Designing a minibinder against a CopG family ribbon-helix-helix protein

The binder covers a strand of the target and the helical surface beside it, where hydrophobic side chains lie among acidic ones. The target is a CopG family ribbon-helix-helix protein from an unclassified Candidatus Bathyarchaeota archaeon, possibly one domain of it, and the binder has 72 residues.

Target sequence: MQKTAERLVVPVRFSRSEIEKIDKTVERLGLKSRSELIREATEKYIQEAGSLKVIEIRDNVSLQEAKAEILAYLRHHKEAETFDIANDLRLDLDLTVRALKELWEEGKVS

Starting binder sequence: MKKVKNIKNSVEVLIRGKMKSEKSIYKLKKMAYRQAKRLMKKNKKIKDPKEVDVEYEVDKEKGEIRVKLTLK

In silico complex, binder last:
């Protein structure tokens, strides 16, 4: 009981309609089993998840906060495009443009 | 038997933000596209991916835009 083999059992429940779709797919692809389909699909999904990035644009950042963050960002990125600043700081693009314009008017960026 | 393998030829970015107008949606699309290009360069080690297929999905209720870039 305590000693596990190389392969583990993960119980998963499917609805009748899901099993019907699985069985049809196994037949169409010429796979050996439901398990083969599930393992292949799981491996594919995990590989694809490594290529997905989720970015959440912050909506609670004031203009003054954005200006401070942009200045700090530019200390490490001597030249940066507005889109890159907005993306890296997860700032709204309009807010980023406004913040950069004010910083430029204040003589703090060029 | 031939298998189609295309898992490593694409990247996907999901961006969430407020969609107050068509202009804000356009700007979020551009931000998502830019980030997807950067991700493609990083993950696929391609310095300048010149030809890509671009797919957008906009969900205004969730405030989400999904972009998928696929190498041609």
């Amino acid at each position: 009981m305590q000693k596990t083999a190389e392969r583990l059992v993960v119980p998963v429940r499917f609805s009748r309609s899901e099993i019907e779709k699985i069985d049809k797919t196994v037949e169409r692809l010429g796979l050996k089993s439901r398990s083969e389909l599930i393992r292949e699909a799981t491996e594919k999904y995990i590989q694809e998840a490594g290529s997905l990035k989720v970015i959440e644009i912050r909506d609670n950042v004031s203009l003054q906060e954005a200006k401070a963050e942009i200045l700090a960002y530019l200390r490490h990125h001597k030249e940066a495009e507005t889109f890159d600043i907005a993306n890296d700081l997860r700032l709204d693009l309009d807010l980023t443009v406004r913040a950069l314009k004010e910083l430029w008017e204040e003589g703090k960026v060029s | 038997m031939k298998k189609v393998k295309n898992i490593k030829n694409s990247v996907e970015v999901l961006i969430r933000g407020k969609m107050k107008s068509e202009k804000s949606i356009y700007k979020l699309k551009k931000m998502a596209y830019r980030q997807a290009k950067r991700l493609m360069k990083k993950n696929k080690k391609i310095k300048d991916p010149k030809e890509v297929d671009v797919e957008y999905e906009v969900d205004k209720e969730k405030g989400e835009i999904r972009v998928k870039l696929t190498l041609k």

All structures and binding outcomes here are computed, and none has been measured.

At the start, binder residues E12 to R16 pair with target S51 to I57 through backbone hydrogen bonds. The binder's first helix lays M31 against target F83, A86 and N87, while its K27, R34 and R38 form salt bridges with target acids. Each design mutates the best design so far, initially the starting binder, and is compared with it.

Design 1. If K3Q, I7L, R16E and N43S are introduced, binding is predicted to weaken. The variant has no reliable docked position. Binder R16 lay against target E56, so a glutamate there could bring like charges together, although the other three mutations may contribute.

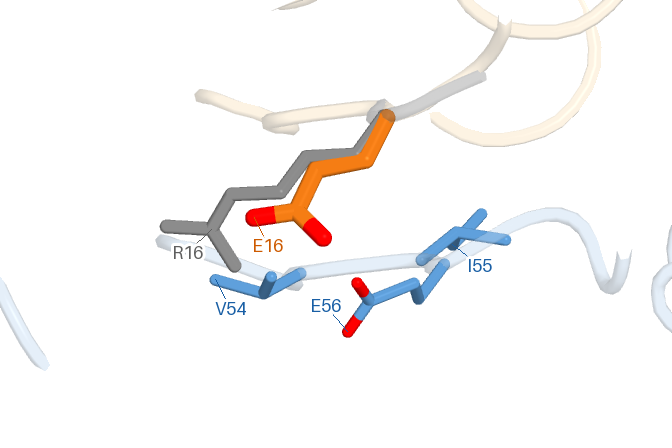
R16E near target V54, I55 and E56, with the variant laid onto the earlier pose; in close-ups the old side chain is gray, the new one orange and target residues blue. Only one of the repeated predictions is pictured each time, with dashes for its possible hydrogen bonds; the text counts only contacts that most of the models share.

Design 2. When I15M and M31W are introduced, the predicted complex is weaker, and its arrangement is uncertain. Binder I15 rested on target I55 and I57, and M31 on target F83, A86 and N87. Tryptophan may be too bulky for the space a flexible methionine fills, or position 15 may need its branched shape.

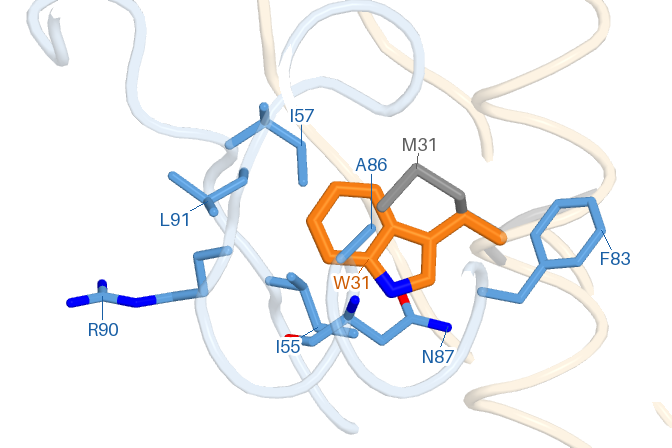
M31W near target F83, A86 and N87, with the variant laid onto the earlier pose.

Design 3. For the variant with I15A and R38L, predicted affinity is lower than for the best design so far. No dependable complex emerges. Alanine offers much less hydrophobic surface to target I55 and I57, and leucine cannot keep the salt bridges to target D84 and D88. The two effects cannot be separated here.

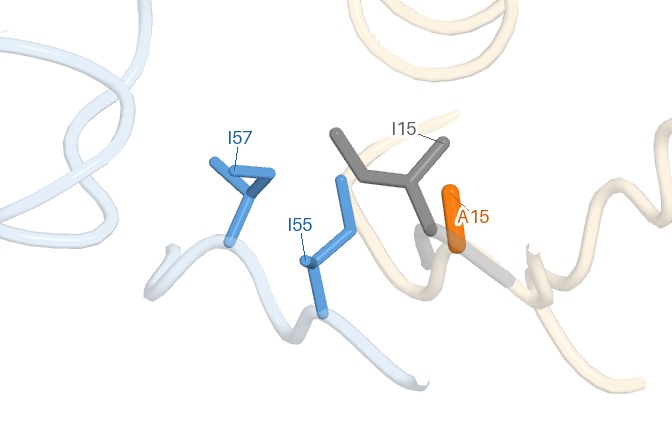
I15A with target I55 and I57.

Design 4. Once V13E, R16V, M31W and K44V are adopted, the binder is expected to hold the target more loosely. Its placement is unresolved. Binder V13 touched target I55, an unwelcoming neighbor for a charge, and the bulky tryptophan and the loss of R16 are also suspects. Binder K44 had no lasting contact.

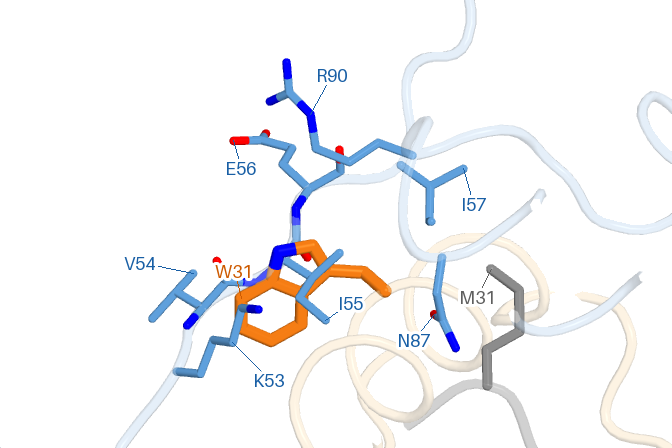
M31W with target I55, I57, N87 and R90, the variant laid onto the earlier pose.

Design 5. With E12F and K27R, the binder is predicted to be on par with the best design so far. The new phenylalanine meets target E48 and L52, but its backbone no longer bonds to target S51. Position 27 shifts its salt bridge from target D94 to D92. These exchanges may balance out, and neither mutation is kept.

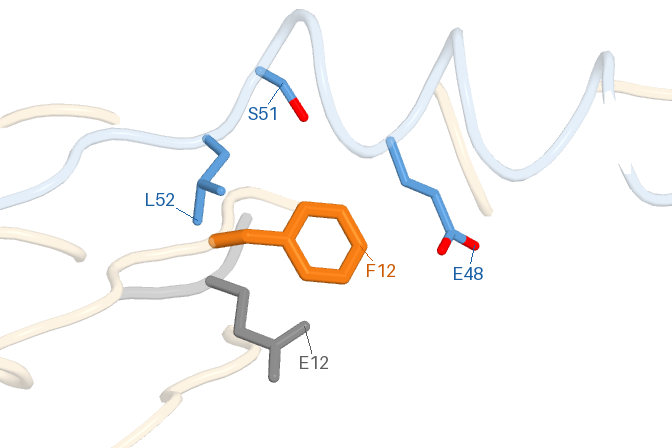
E12F with target E48, S51 and L52.

Design 6. Computationally, the binder carrying I7V and S10T binds comparably to the best design so far. The shorter valine loses touch with target Q47, and threonine grazes target S51 just as serine did. These peripheral contacts seem to matter little, and the mutations are dropped.

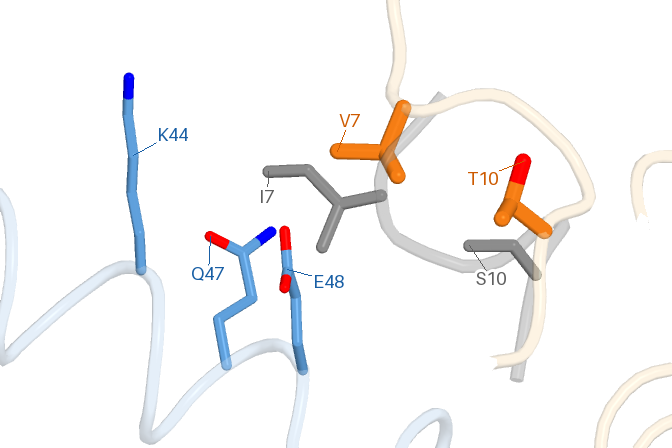
I7V and S10T with target K44, Q47 and E48.

Design 7. If Y26E and N43L are introduced, predicted binding stays about the same. Binder position 26 makes no lasting contact either way. Leucine settles against target S51, which asparagine only brushed, but this brings no evident benefit and the starting binder stays in place.

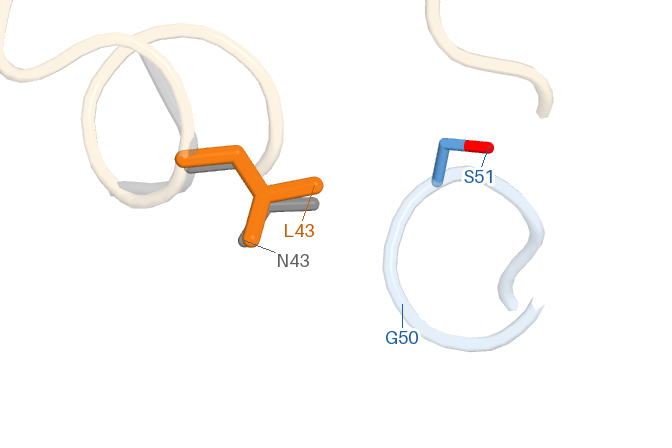
N43L with target G50 and S51, the old binder laid onto the new pose.

Design 8. When V13Y and R38K are introduced, the modelled complex is weaker, with no trustworthy geometry. Tyrosine may crowd the spot where valine met target I55. Lysine keeps the positive charge facing target D84 and D88, which makes the strand mutation the likelier cause, though this is an inference.

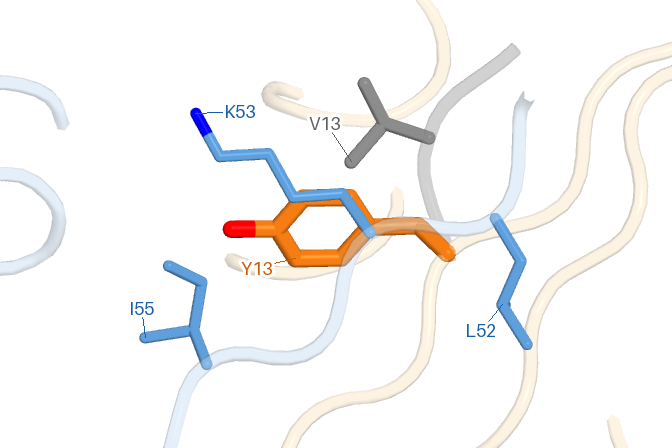
V13Y with target L52, K53 and I55.

Design 9. The variant with L14F and R38N has a predicted affinity similar to that of the best design so far. Phenylalanine preserves the backbone bonds to target K53 and I55 and reaches target L52 as well as V54. Asparagine gives up the salt bridges to target D84 and D88. Either these are dispensable or the added packing offsets their loss. Neither mutation is kept.

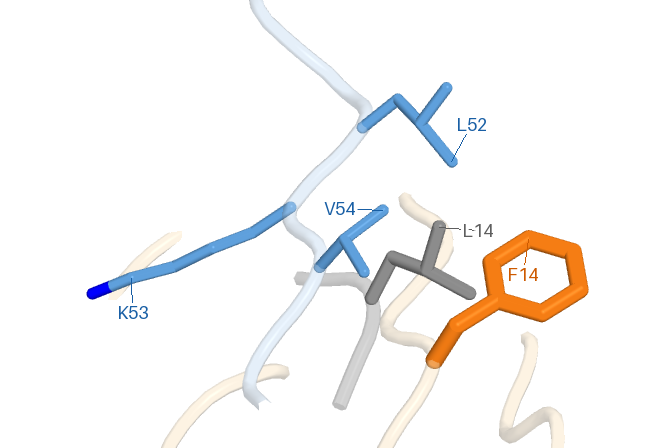
L14F with target L52, K53 and V54.

Design 10. Once E12M and R34H are adopted, the binder is predicted to bind much more tightly. Methionine keeps the backbone bond to target K53 but loses the contacts with target S51 and L52. Histidine stays against target F83, trading salt bridges to target E81 and D84 for a hydrogen bond to E81. Elsewhere, binder M31 reaches target L93, R38 leans on target D84, and L39 meets target K53. The helix may seat better, though the contacts do not fully explain so large a gain. Both mutations are carried forward.

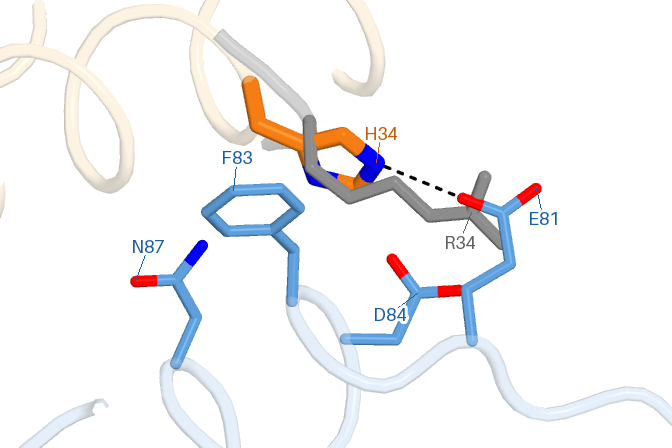
R34H with target E81, F83, D84 and N87.

Design 11. With I15L and R16H, the binder is predicted to be far poorer than the best design so far. It cannot be placed with confidence. Binder R16 now has a salt bridge to target E56, which the shorter, mostly neutral histidine is unlikely to preserve. Leucine also lacks isoleucine's branch near the backbone, which suits a strand and may fit target I55 and I57 better.

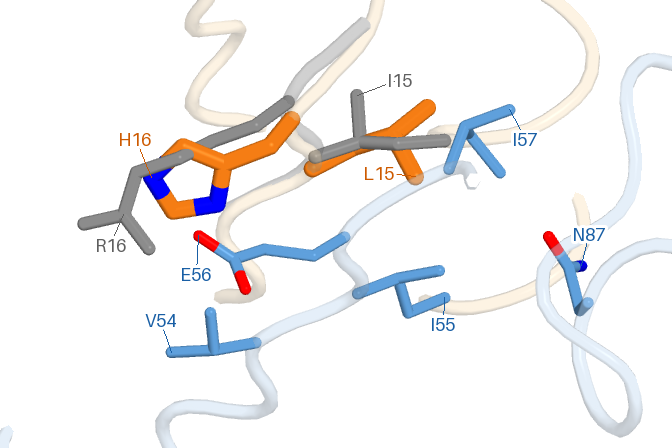
R16H and I15L near target I55, E56 and I57, with the variant laid onto the earlier pose.

Design 12. Computationally, the binder carrying V13A and R16Q compares very unfavorably with the best design so far. The docking is again uncertain. Glutamine removes the charge that paired with target E56. Binder V13 only skimmed target L52, K53 and I55, so any cost of alanine may come from a less stable strand.

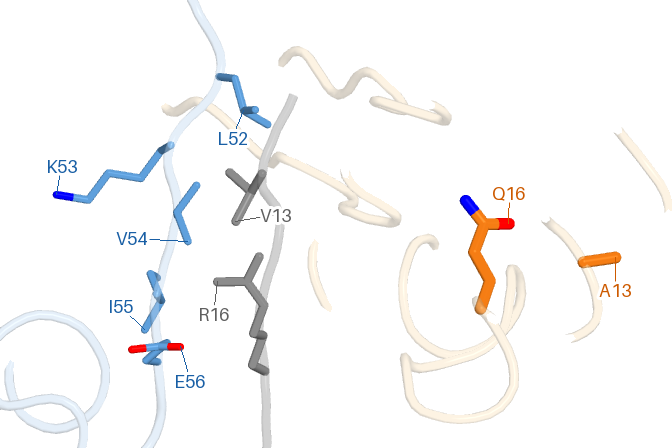
R16Q and V13A along target L52 to E56, with the variant laid onto the earlier pose.

Design 13. If K8R and L28P are introduced, binding is predicted to weaken sharply, and no credible complex forms. Binder K8 and L28 only brushed target Q47 and I57, respectively, so lost contacts explain little. More plausibly, proline, which cannot donate a backbone hydrogen bond, disrupts the binder's interface helix.

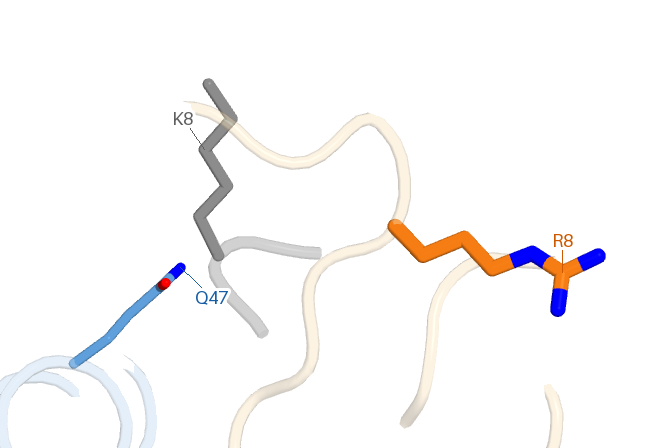
K8R near target Q47, with the variant laid onto the earlier pose.

Design 14. When L14I and N43K are introduced, the predicted complex is tighter. Isoleucine keeps the strand pairing and touches target L52 as well as V54. Lysine hydrogen bonds to the backbone of target G50, where asparagine had no steady partner. Binder M12 regains the backbone bond to target S51, and L39 shifts from target K53 to S51 and L52. Together the mutations appear to secure this end of the strand, and both are kept.

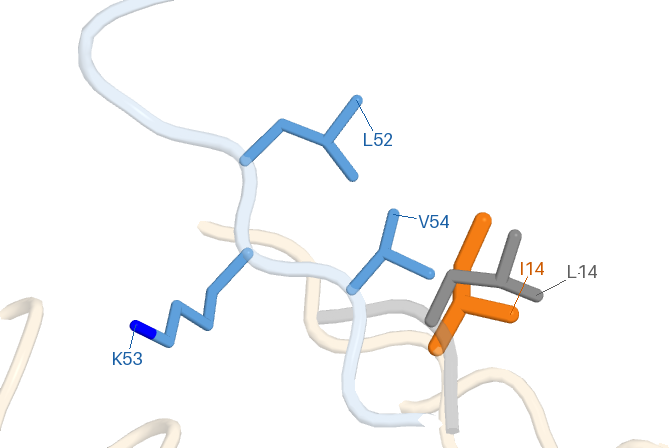
L14I with target L52, K53 and V54.

Design 15. For the variant with S10V and K43R, predicted affinity is lower. Binder S10 had a hydrogen bond to target S51, which disappears with valine, and arginine fails to keep lysine's bond to target G50. Binder V11 and L39 also lose contact with target S51. Positive charge alone is apparently not enough to hold this region.

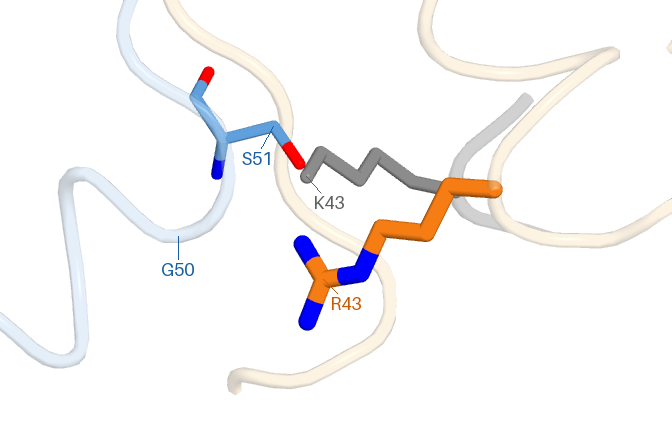
K43R with target G50 and S51.

Design 16. Once I7P, K8D, L39M and L69M are adopted, the binder is expected to bind more tightly. Aspartate hydrogen bonds to target Q47, where lysine made no lasting contact. Methionine at position 39 spans target S51, L52 and K53, whereas leucine missed K53. Binder positions 7 and 69 have no steady target contact before or after. No single mutation can be credited, and all four are carried forward.

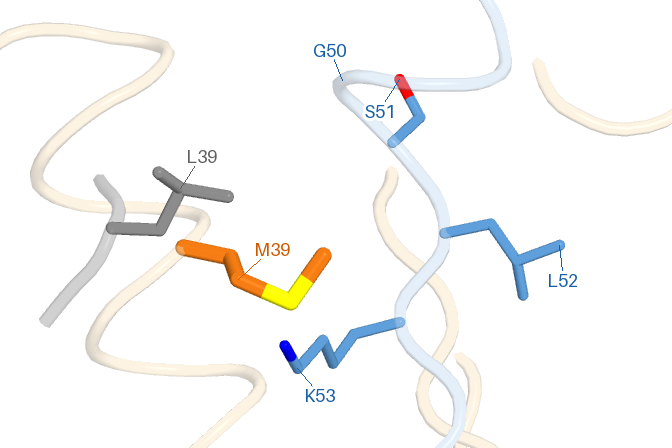
L39M with target G50, S51, L52 and K53.

Design 17. With V13L and H34Y, the binder is predicted to be poorer than the best design so far. Tyrosine lies against target F83 as histidine did, and leucine presses on target K53, which valine only grazed. Meanwhile, binder M12 loses its backbone bonds to target S51 and K53 and its contact with target L52. The larger residue at position 13 may disturb the pairing, and a new salt bridge from binder K27 to target D92 does not compensate.

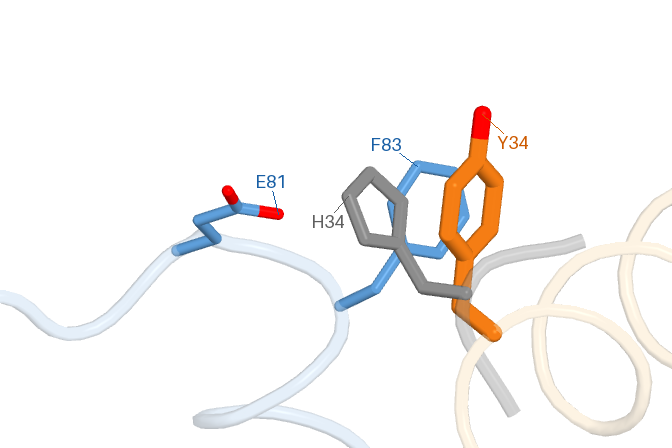
H34Y with target E81 and F83.

Design 16 is the best overall, with a confidently modelled interface and much stronger predicted binding than the start. It carries I7P, K8D, E12M, L14I, R34H, L39M, N43K and L69M.

Final binder sequence: MKKVKNPDNSVMVIIRGKMKSEKSIYKLKKMAYHQAKRMMKKKKKIKDPKEVDVEYEVDKEKGEIRVKMTLK

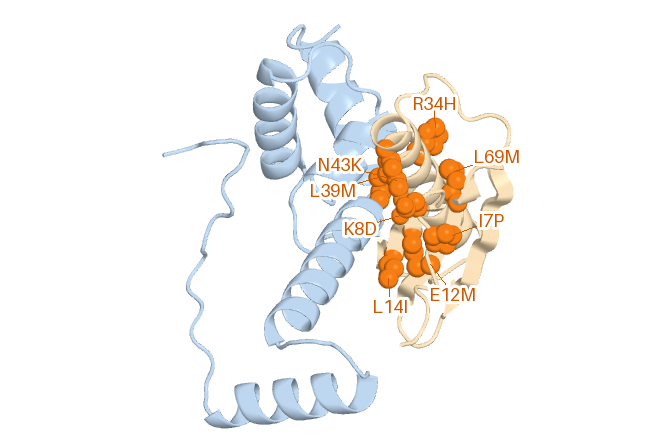
The final complex, with the target pale blue, the binder pale orange and side chains that differ from the start shown as orange spheres.

The predictions favor a binder whose positions 12, 14 and 16 pair their backbone with target S51 to I57. Its side chains should be hydrophobic at 12 and 14, facing target L52 and V54, with valine at 13, isoleucine at 15 against target I55 and I57, and arginine at 16 beside target E56. Every design that replaced V13, I15 or R16 fared worse, though always with other mutations present.

On the binder's helix, the predictions favor methionine at 31 against target F83, A86, N87 and L93, histidine at 34 on target F83, and methionine at 39 across target S51 to K53. Lysine at 43 and aspartate at 8 supply hydrogen bonds, in the final model to target S51 and Q47, respectively. Binder K18, K27 and R38 complement target acids, although the R38 salt bridges may not be essential. The changes to avoid are those that seem to disturb the shared strand or the helix: altered size or charge at 13, tryptophan at 31 and proline at 28.